# Side-chain choices in a minibinder against maleylacetate reductase

Target, bacterial maleylacetate reductase: MSATSFTYVQRNRKMVFGPGVRNTLGAEVSELNAQKVFLIIDGGAIALRKSIEDLVGNKLVSTWTDVKQHVPVELAESARNAVTDSNADLVVCVGGGSSTGLAKAIALSHRIPIIAIPTTYAGSEQTTIYGLTGDRHKQTGSDAIVLPRVSLYDAELTVDLPISVTGASAFNALAHSVESLYATGCNPITTAIALEGIRAINLSLPVVMSSPKNIEARAQLLYGAAMSGISLGDTSAGFHHKICHVLGGAFGLVHADAHSVVLPHAIAFNAPVLPFEMAQLAHALDCRQDDVAGSLWDLAKRSGVPSSLAQLGLHRENLAEVATRAAAEIRTNPRNFDAASIELLLKGAFDGVRPLATN

Starting minibinder, 77 residues: GEREREARRERLRREKDAAAYEFSPEVPLKFADARQNGASPEQYEALAKEYQRLFREFLKENYPKLYRELREEGLLP

The site combined the target's N-terminal segment, the region from Leu181 to Pro188, a mostly helical stretch from Val273 to Gln289, and a loop around Pro334. Binder helix 1 ran past target Arg288, His283 and Phe276, then formed backbone hydrogen bonds with the N-terminal segment. Helix 2 rested on the Pro334 loop and on target residues Val273 to Phe276.

All complex structures were predicted, and effects on binding were estimated from those models rather than measured. Each mutant was built from, and compared with, the best design up to that point, called the template.

## 1. F31I

The F31I mutation was disfavored by the calculation. In helix 1, Phe31 had only grazed target Ala3, whereas isoleucine settled against target Phe276. However, binder Ala32 and Asp33 lost their backbone hydrogen bonds to target Ala3 and Ser5, and Ala32 left target Phe6. The new hydrophobic contact apparently did not repay the loosened pairing with the N-terminal segment, and the starting design remained the template.

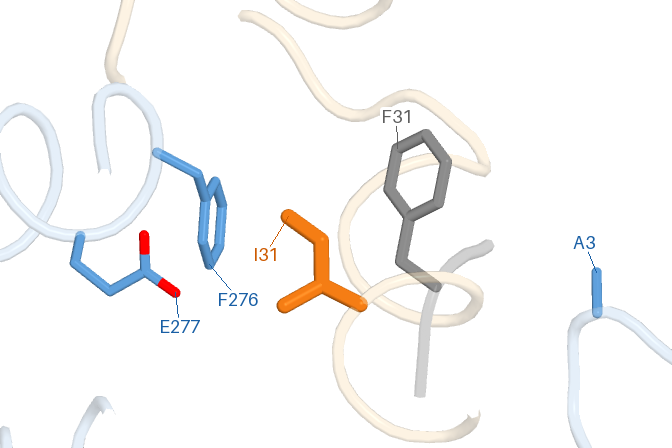
F31I, with the old side chain in gray, the new one in orange, and target Ala3, Phe276 and Glu277 in blue. In every panel, a dashed line is a polar contact in that particular model; the text goes by what most predictions agree on, which may be fewer bonds.

## 2. F31V

F31V was expected to reduce affinity and was not kept. The smaller valine made only marginal contact with target Glu277. Binder Ala32 again lost its backbone bond to target Ala3, while binder Ser24 and Val27 let go of target Gln280 and Phe276. Both valine and isoleucine branch at the beta carbon, a shape that helices accommodate poorly, which may have contributed.

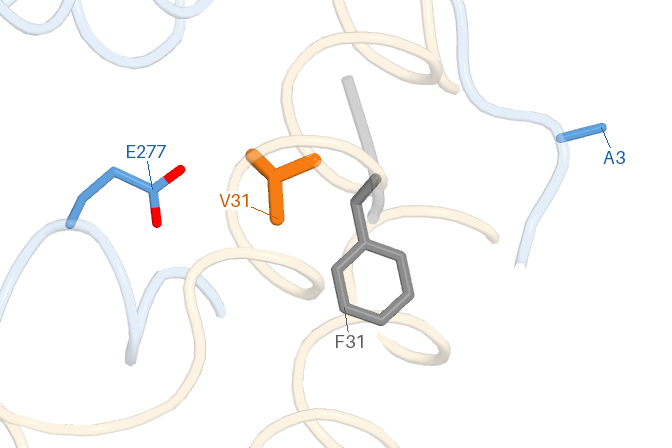
F31V beside target Ala3 and Glu277.

## 3. E10P + A48Q

The calculation strongly disfavored E10P + A48Q, so the template stood. Glu10 in helix 1 had formed a salt bridge with target Arg288, and Ala48 in helix 2 had fitted against target Val273 and Pro275. The mutant could not be placed reliably on the target. Proline tends to break helices, and glutamine may have been too large and polar for the alanine's niche, but the two effects could not be separated.

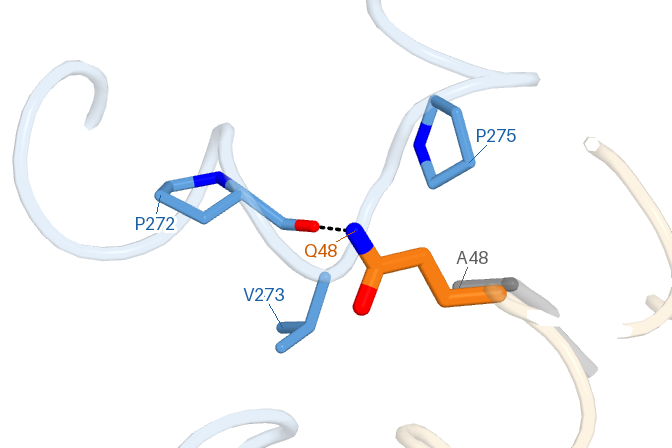
A48Q with target Pro272, Val273 and Pro275.

## 4. Y44Q

Y44Q was expected to reduce affinity greatly and was discarded. From helix 2, Tyr44 had hydrogen-bonded to the backbone of target Tyr182 and lain against target Leu274 and Pro334. Glutamine retained only the Pro334 contact, and binder Tyr21 and Ser24 lost their hydrogen bonds to target His283 and Gln280. Glutamine can form hydrogen bonds but lacks a broad nonpolar face, so the ring probably helped seat the binder as a whole.

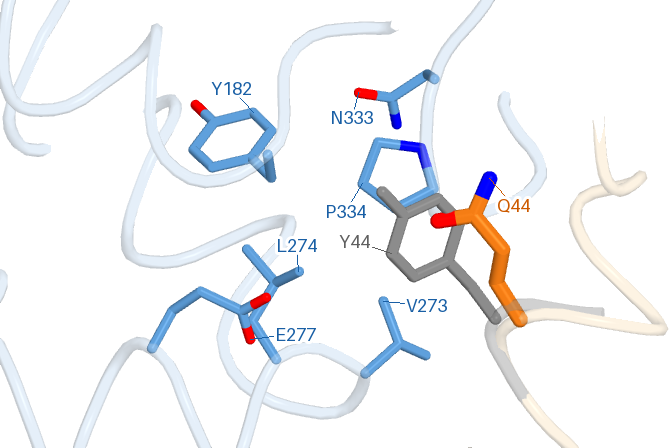
Y44Q among target residues including Tyr182, Leu274 and Pro334.

## 5. P28L

The P28L mutation was favored by the calculation, and this mutant became the template. Pro28 in helix 1 had contacted target Phe276; leucine kept that contact and also reached target Pro188. Binder Gln36 gained a hydrogen bond to the backbone of target Gly185. A longer hydrophobic side chain plausibly bridged the two nonpolar surfaces, and replacing proline also supplied a backbone NH that may have steadied the helix.

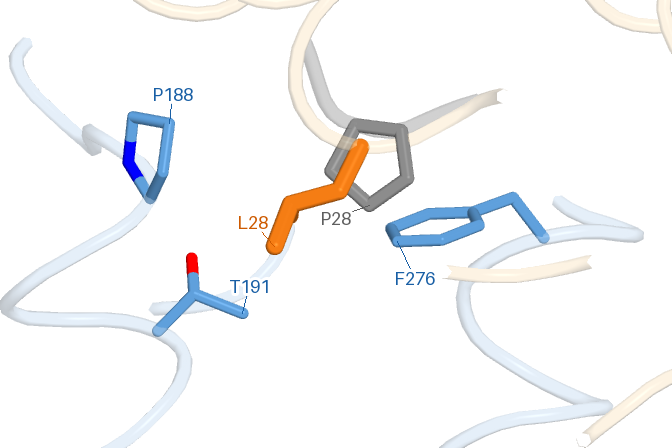
P28L with target Pro188, Thr191 and Phe276.

## 6. A32F

A reduction in affinity was expected for A32F, so alanine stayed. Ala32 in helix 1 had sat against target Phe6 and Pro188. Phenylalanine left Phe6 and spread over target Cys186, Asn187, Pro188, Thr191 and Phe276. Meanwhile binder Asp33 lost its backbone bond to target Ser5, and binder Ser24 and Val27 lost their contacts with target Gln280 and Phe276. The bulky ring seemed to win its own contacts by displacing its neighbors.

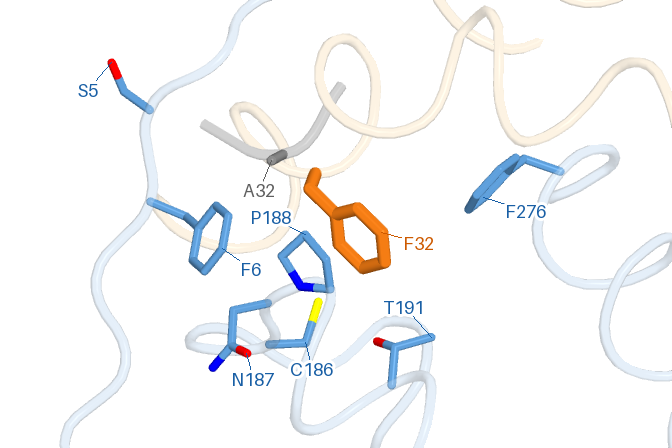
A32F surrounded by target residues including Phe6, Cys186, Pro188 and Phe276.

## 7. E10D + Y21S

E10D + Y21S was heavily disfavored by the calculation, and neither mutation was retained. Both shortened side chains in helix 1. Asp10 did not maintain the salt bridge to target Arg288, and Ser21 could not replace the tyrosine ring against target His283; neither found another stable partner. The backbone bond between binder Asp33 and target Ser5 also disappeared. Lost reach was a likely cause, although the share of each mutation remained unknown.

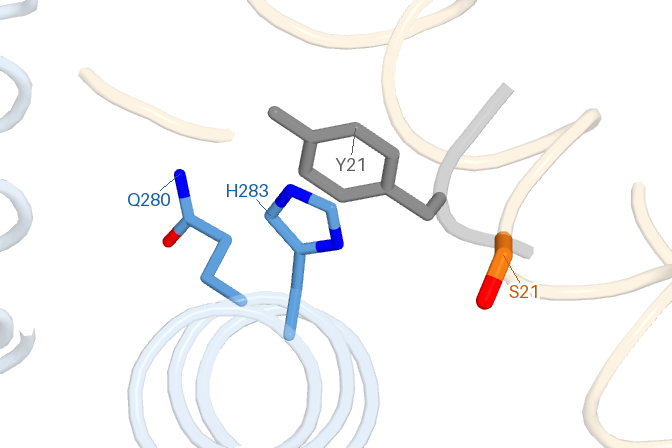
Y21S near target Gln280 and His283.

## 8. F31L

With F31L, affinity was expected to fall sharply, leaving the template unchanged. Leucine is hydrophobic and suits helices, yet no trustworthy arrangement of the complex emerged. Beta branching therefore could not be the whole problem at binder position 31. The faint contact between Phe31 and target Ala3 did not explain so large an effect.

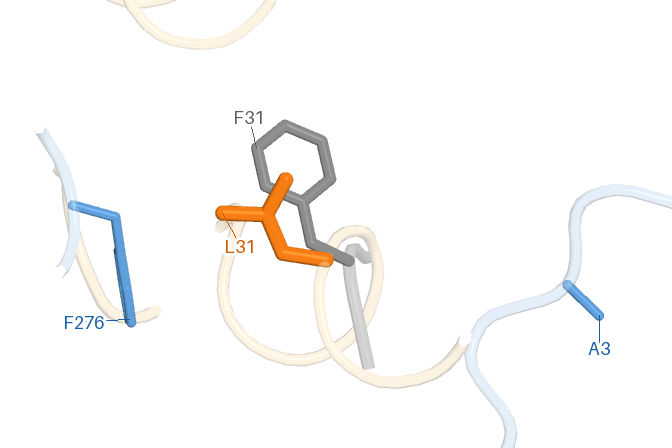
F31L with target Ala3 and Phe276.

## 9. F31M

The F31M mutant was strongly disfavored by the calculation and set aside. Flexible methionine often adapts to hydrophobic spaces, but here the binding mode became uncertain. All the aliphatic replacements had fared worse than binder Phe31, despite its slight contact with target Ala3. Its flat aromatic ring may have supported the binder's own shape near the backbone pairing.

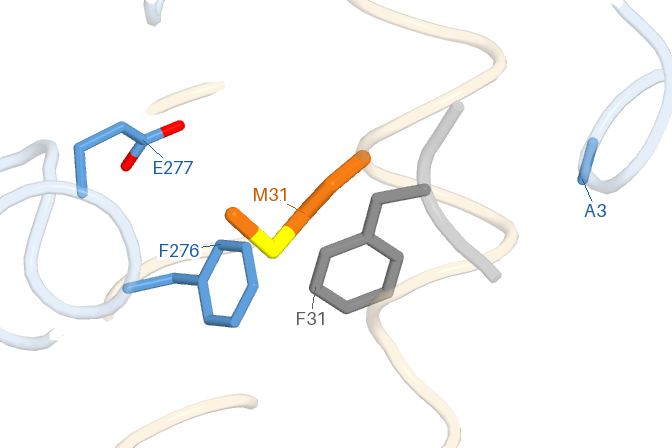
F31M alongside target Ala3, Phe276 and Glu277.

## 10. R13Q + A20M

R13Q + A20M was expected to leave affinity about the same and was not carried forward. In helix 1, Arg13 had placed a positive charge near target Arg288, whereas neutral glutamine packed against that residue. Met20 made fuller contact with target Ala279 and Gln289, which alanine had scarcely reached. However, binder Glu10 lost its salt bridge to target Arg288, so gains and losses may have canceled.

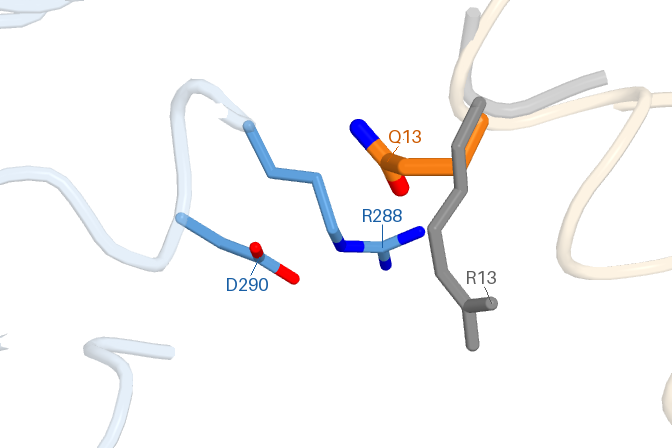
R13Q beside target Arg288 and Asp290.

## 11. D17Y + V27W

The calculation disfavored D17Y + V27W by a wide margin, and the template was retained. In helix 1, Asp17 had hydrogen-bonded to the backbone of target Gln289, and Val27 had leaned on target Phe276. The mutant gave no dependable model of the interface. Either large aromatic residue could have crowded its site, or the aspartate's bond could have been missed; the pair did not distinguish these possibilities.

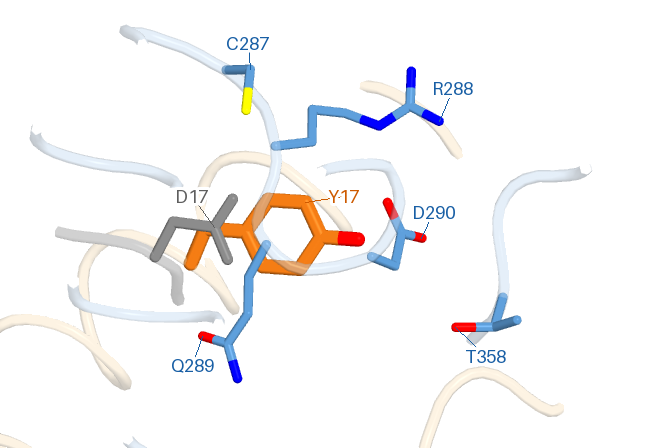
D17Y with target residues including Arg288, Gln289 and Asp290.

## 12. R13S + L47M

R13S + L47M was expected to enhance affinity, and both mutations joined P28L in the template. Ser13 removed the like charge beside target Arg288 and only brushed that residue. Position 47 in helix 2 had no persistent target contact as either leucine or methionine. Elsewhere, binder Leu29 and Ala32 gained packing against target Thr4.

Relief of repulsion was a plausible contribution. The R13Q + A20M mutant had also removed that charge, but had lost the binder's Glu10 salt bridge, a loss not seen here. Met47 might equally have helped through packing within the binder, so neither mutation could be credited alone.

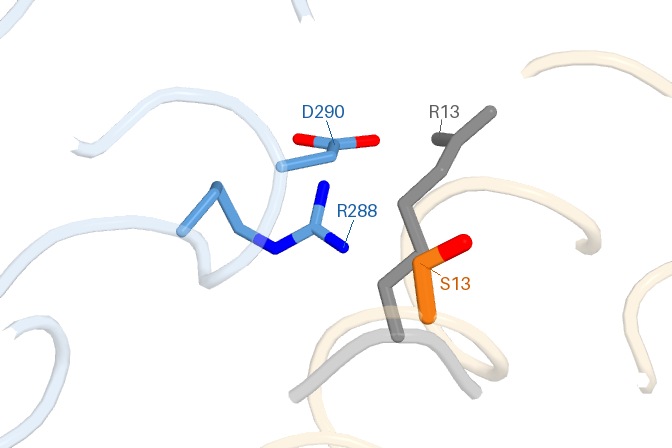
R13S beside target Arg288 and Asp290.

## 13. Y51G

The calculation favored Y51G, which was added to the template. Tyr51 in helix 2 had covered target Pro275 and Phe276, while glycine hardly reached Phe276. Binder Arg14 now lay against target Arg288 despite their like charges, and binder Leu28 exchanged target Pro188 for Glu277. Binder Ala32 lost its backbone bond to target Ala3 and its contact with target Thr4.

These contacts did not readily explain the gain, especially as glycine usually destabilizes helices. Removing the ring may have let the binder settle differently around target Phe276.

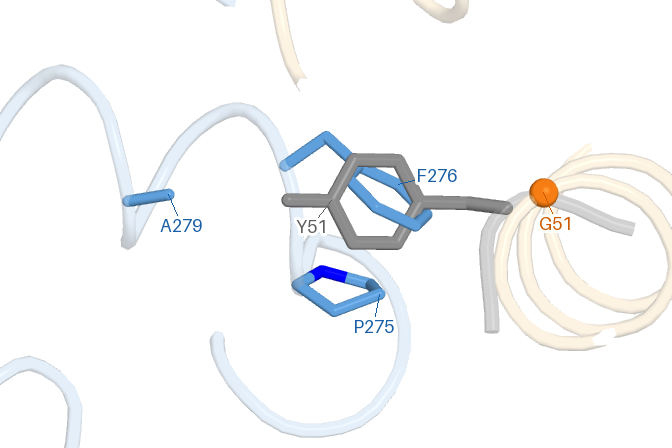
Y51G with target Pro275, Phe276 and Ala279.

## 14. D33E

D33E was essentially neutral in the calculation, and the template kept aspartate. At this helix 1 position, both residues packed against target Ser5 and shared a backbone-to-backbone hydrogen bond with it. Because that bond used no side-chain atoms, an extra methylene with the same charge presumably mattered little.

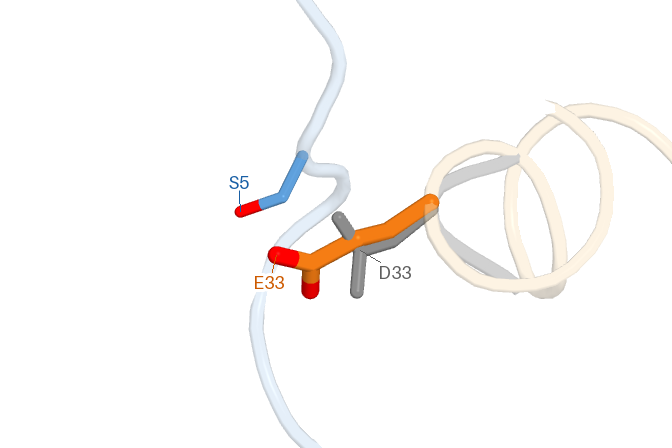
D33E next to target Ser5.

## 15. F31L + P41N

A large reduction in affinity was expected for F31L + P41N, which was not adopted. In the template, binder Phe31 now rested on target Met1, and Pro41 in helix 2 nestled against target Pro334, Arg335 and Asn336. The mutant's position on the target could not be predicted with confidence. F31L alone had been strongly disfavored in an earlier template and might have sufficed here, so little could be concluded about asparagine.

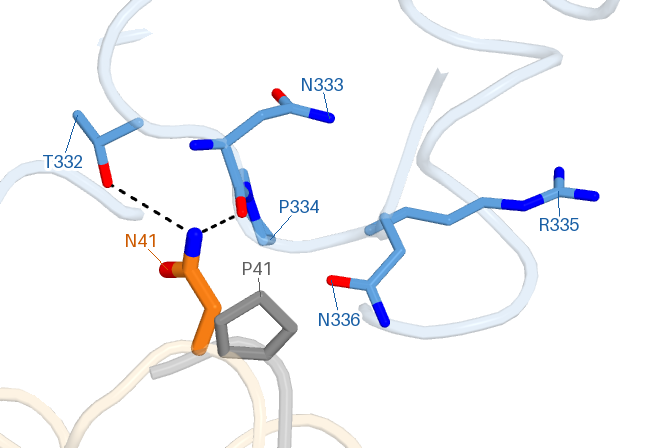
P41N with the target segment from Thr332 to Asn336.

## The best design and what the target favored

The best design carried R13S + P28L + L47M + Y51G. It was strongly favored over the start by the calculation, and its interface was predicted with confidence.

Final sequence: GEREREARRERLSREKDAAAYEFSPEVLLKFADARQNGASPEQYEAMAKEGQRLFREFLKENYPKLYRELREEGLLP

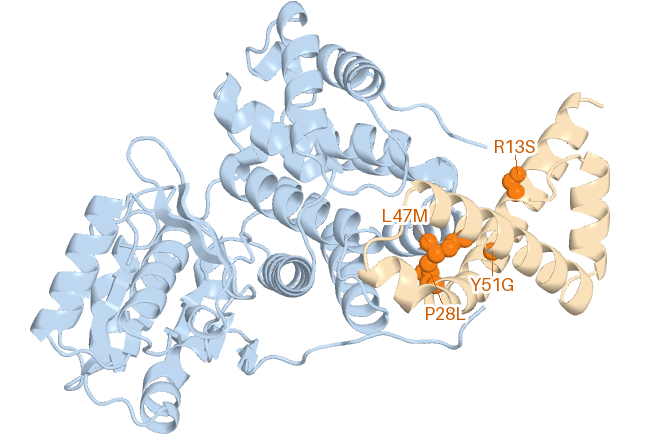
The whole final complex, with the target in pale blue, the binder in pale orange, and side chains that differ from the start as orange spheres.

The predictions favored hydrophobic cover for target Phe276, supplied in the final model by binder Val27, Leu28 and Phe55. Leucine was preferred to proline at binder position 28, and glycine to tyrosine at 51. Near the target's N-terminus, they favored aromatic Phe31 and small Ala32 on the binder, with either acidic residue at 33 pairing its backbone with target Ser5. Binder Tyr44 was much preferred to glutamine against target Leu274 and Pro334.

Binder Arg35 formed a salt bridge with target Glu277, and binder Ser24 and Gln36 supplied hydrogen bonds, although none of these was varied. Evidence from paired mutations was weaker, but supported keeping binder Glu10, Asp17, Tyr21, Val27 and Ala48, and combining a small neutral residue at 13 with Met47. The models argued most directly against aliphatic replacements at binder position 31, a bulky ring at 32 and loss of the ring at 44.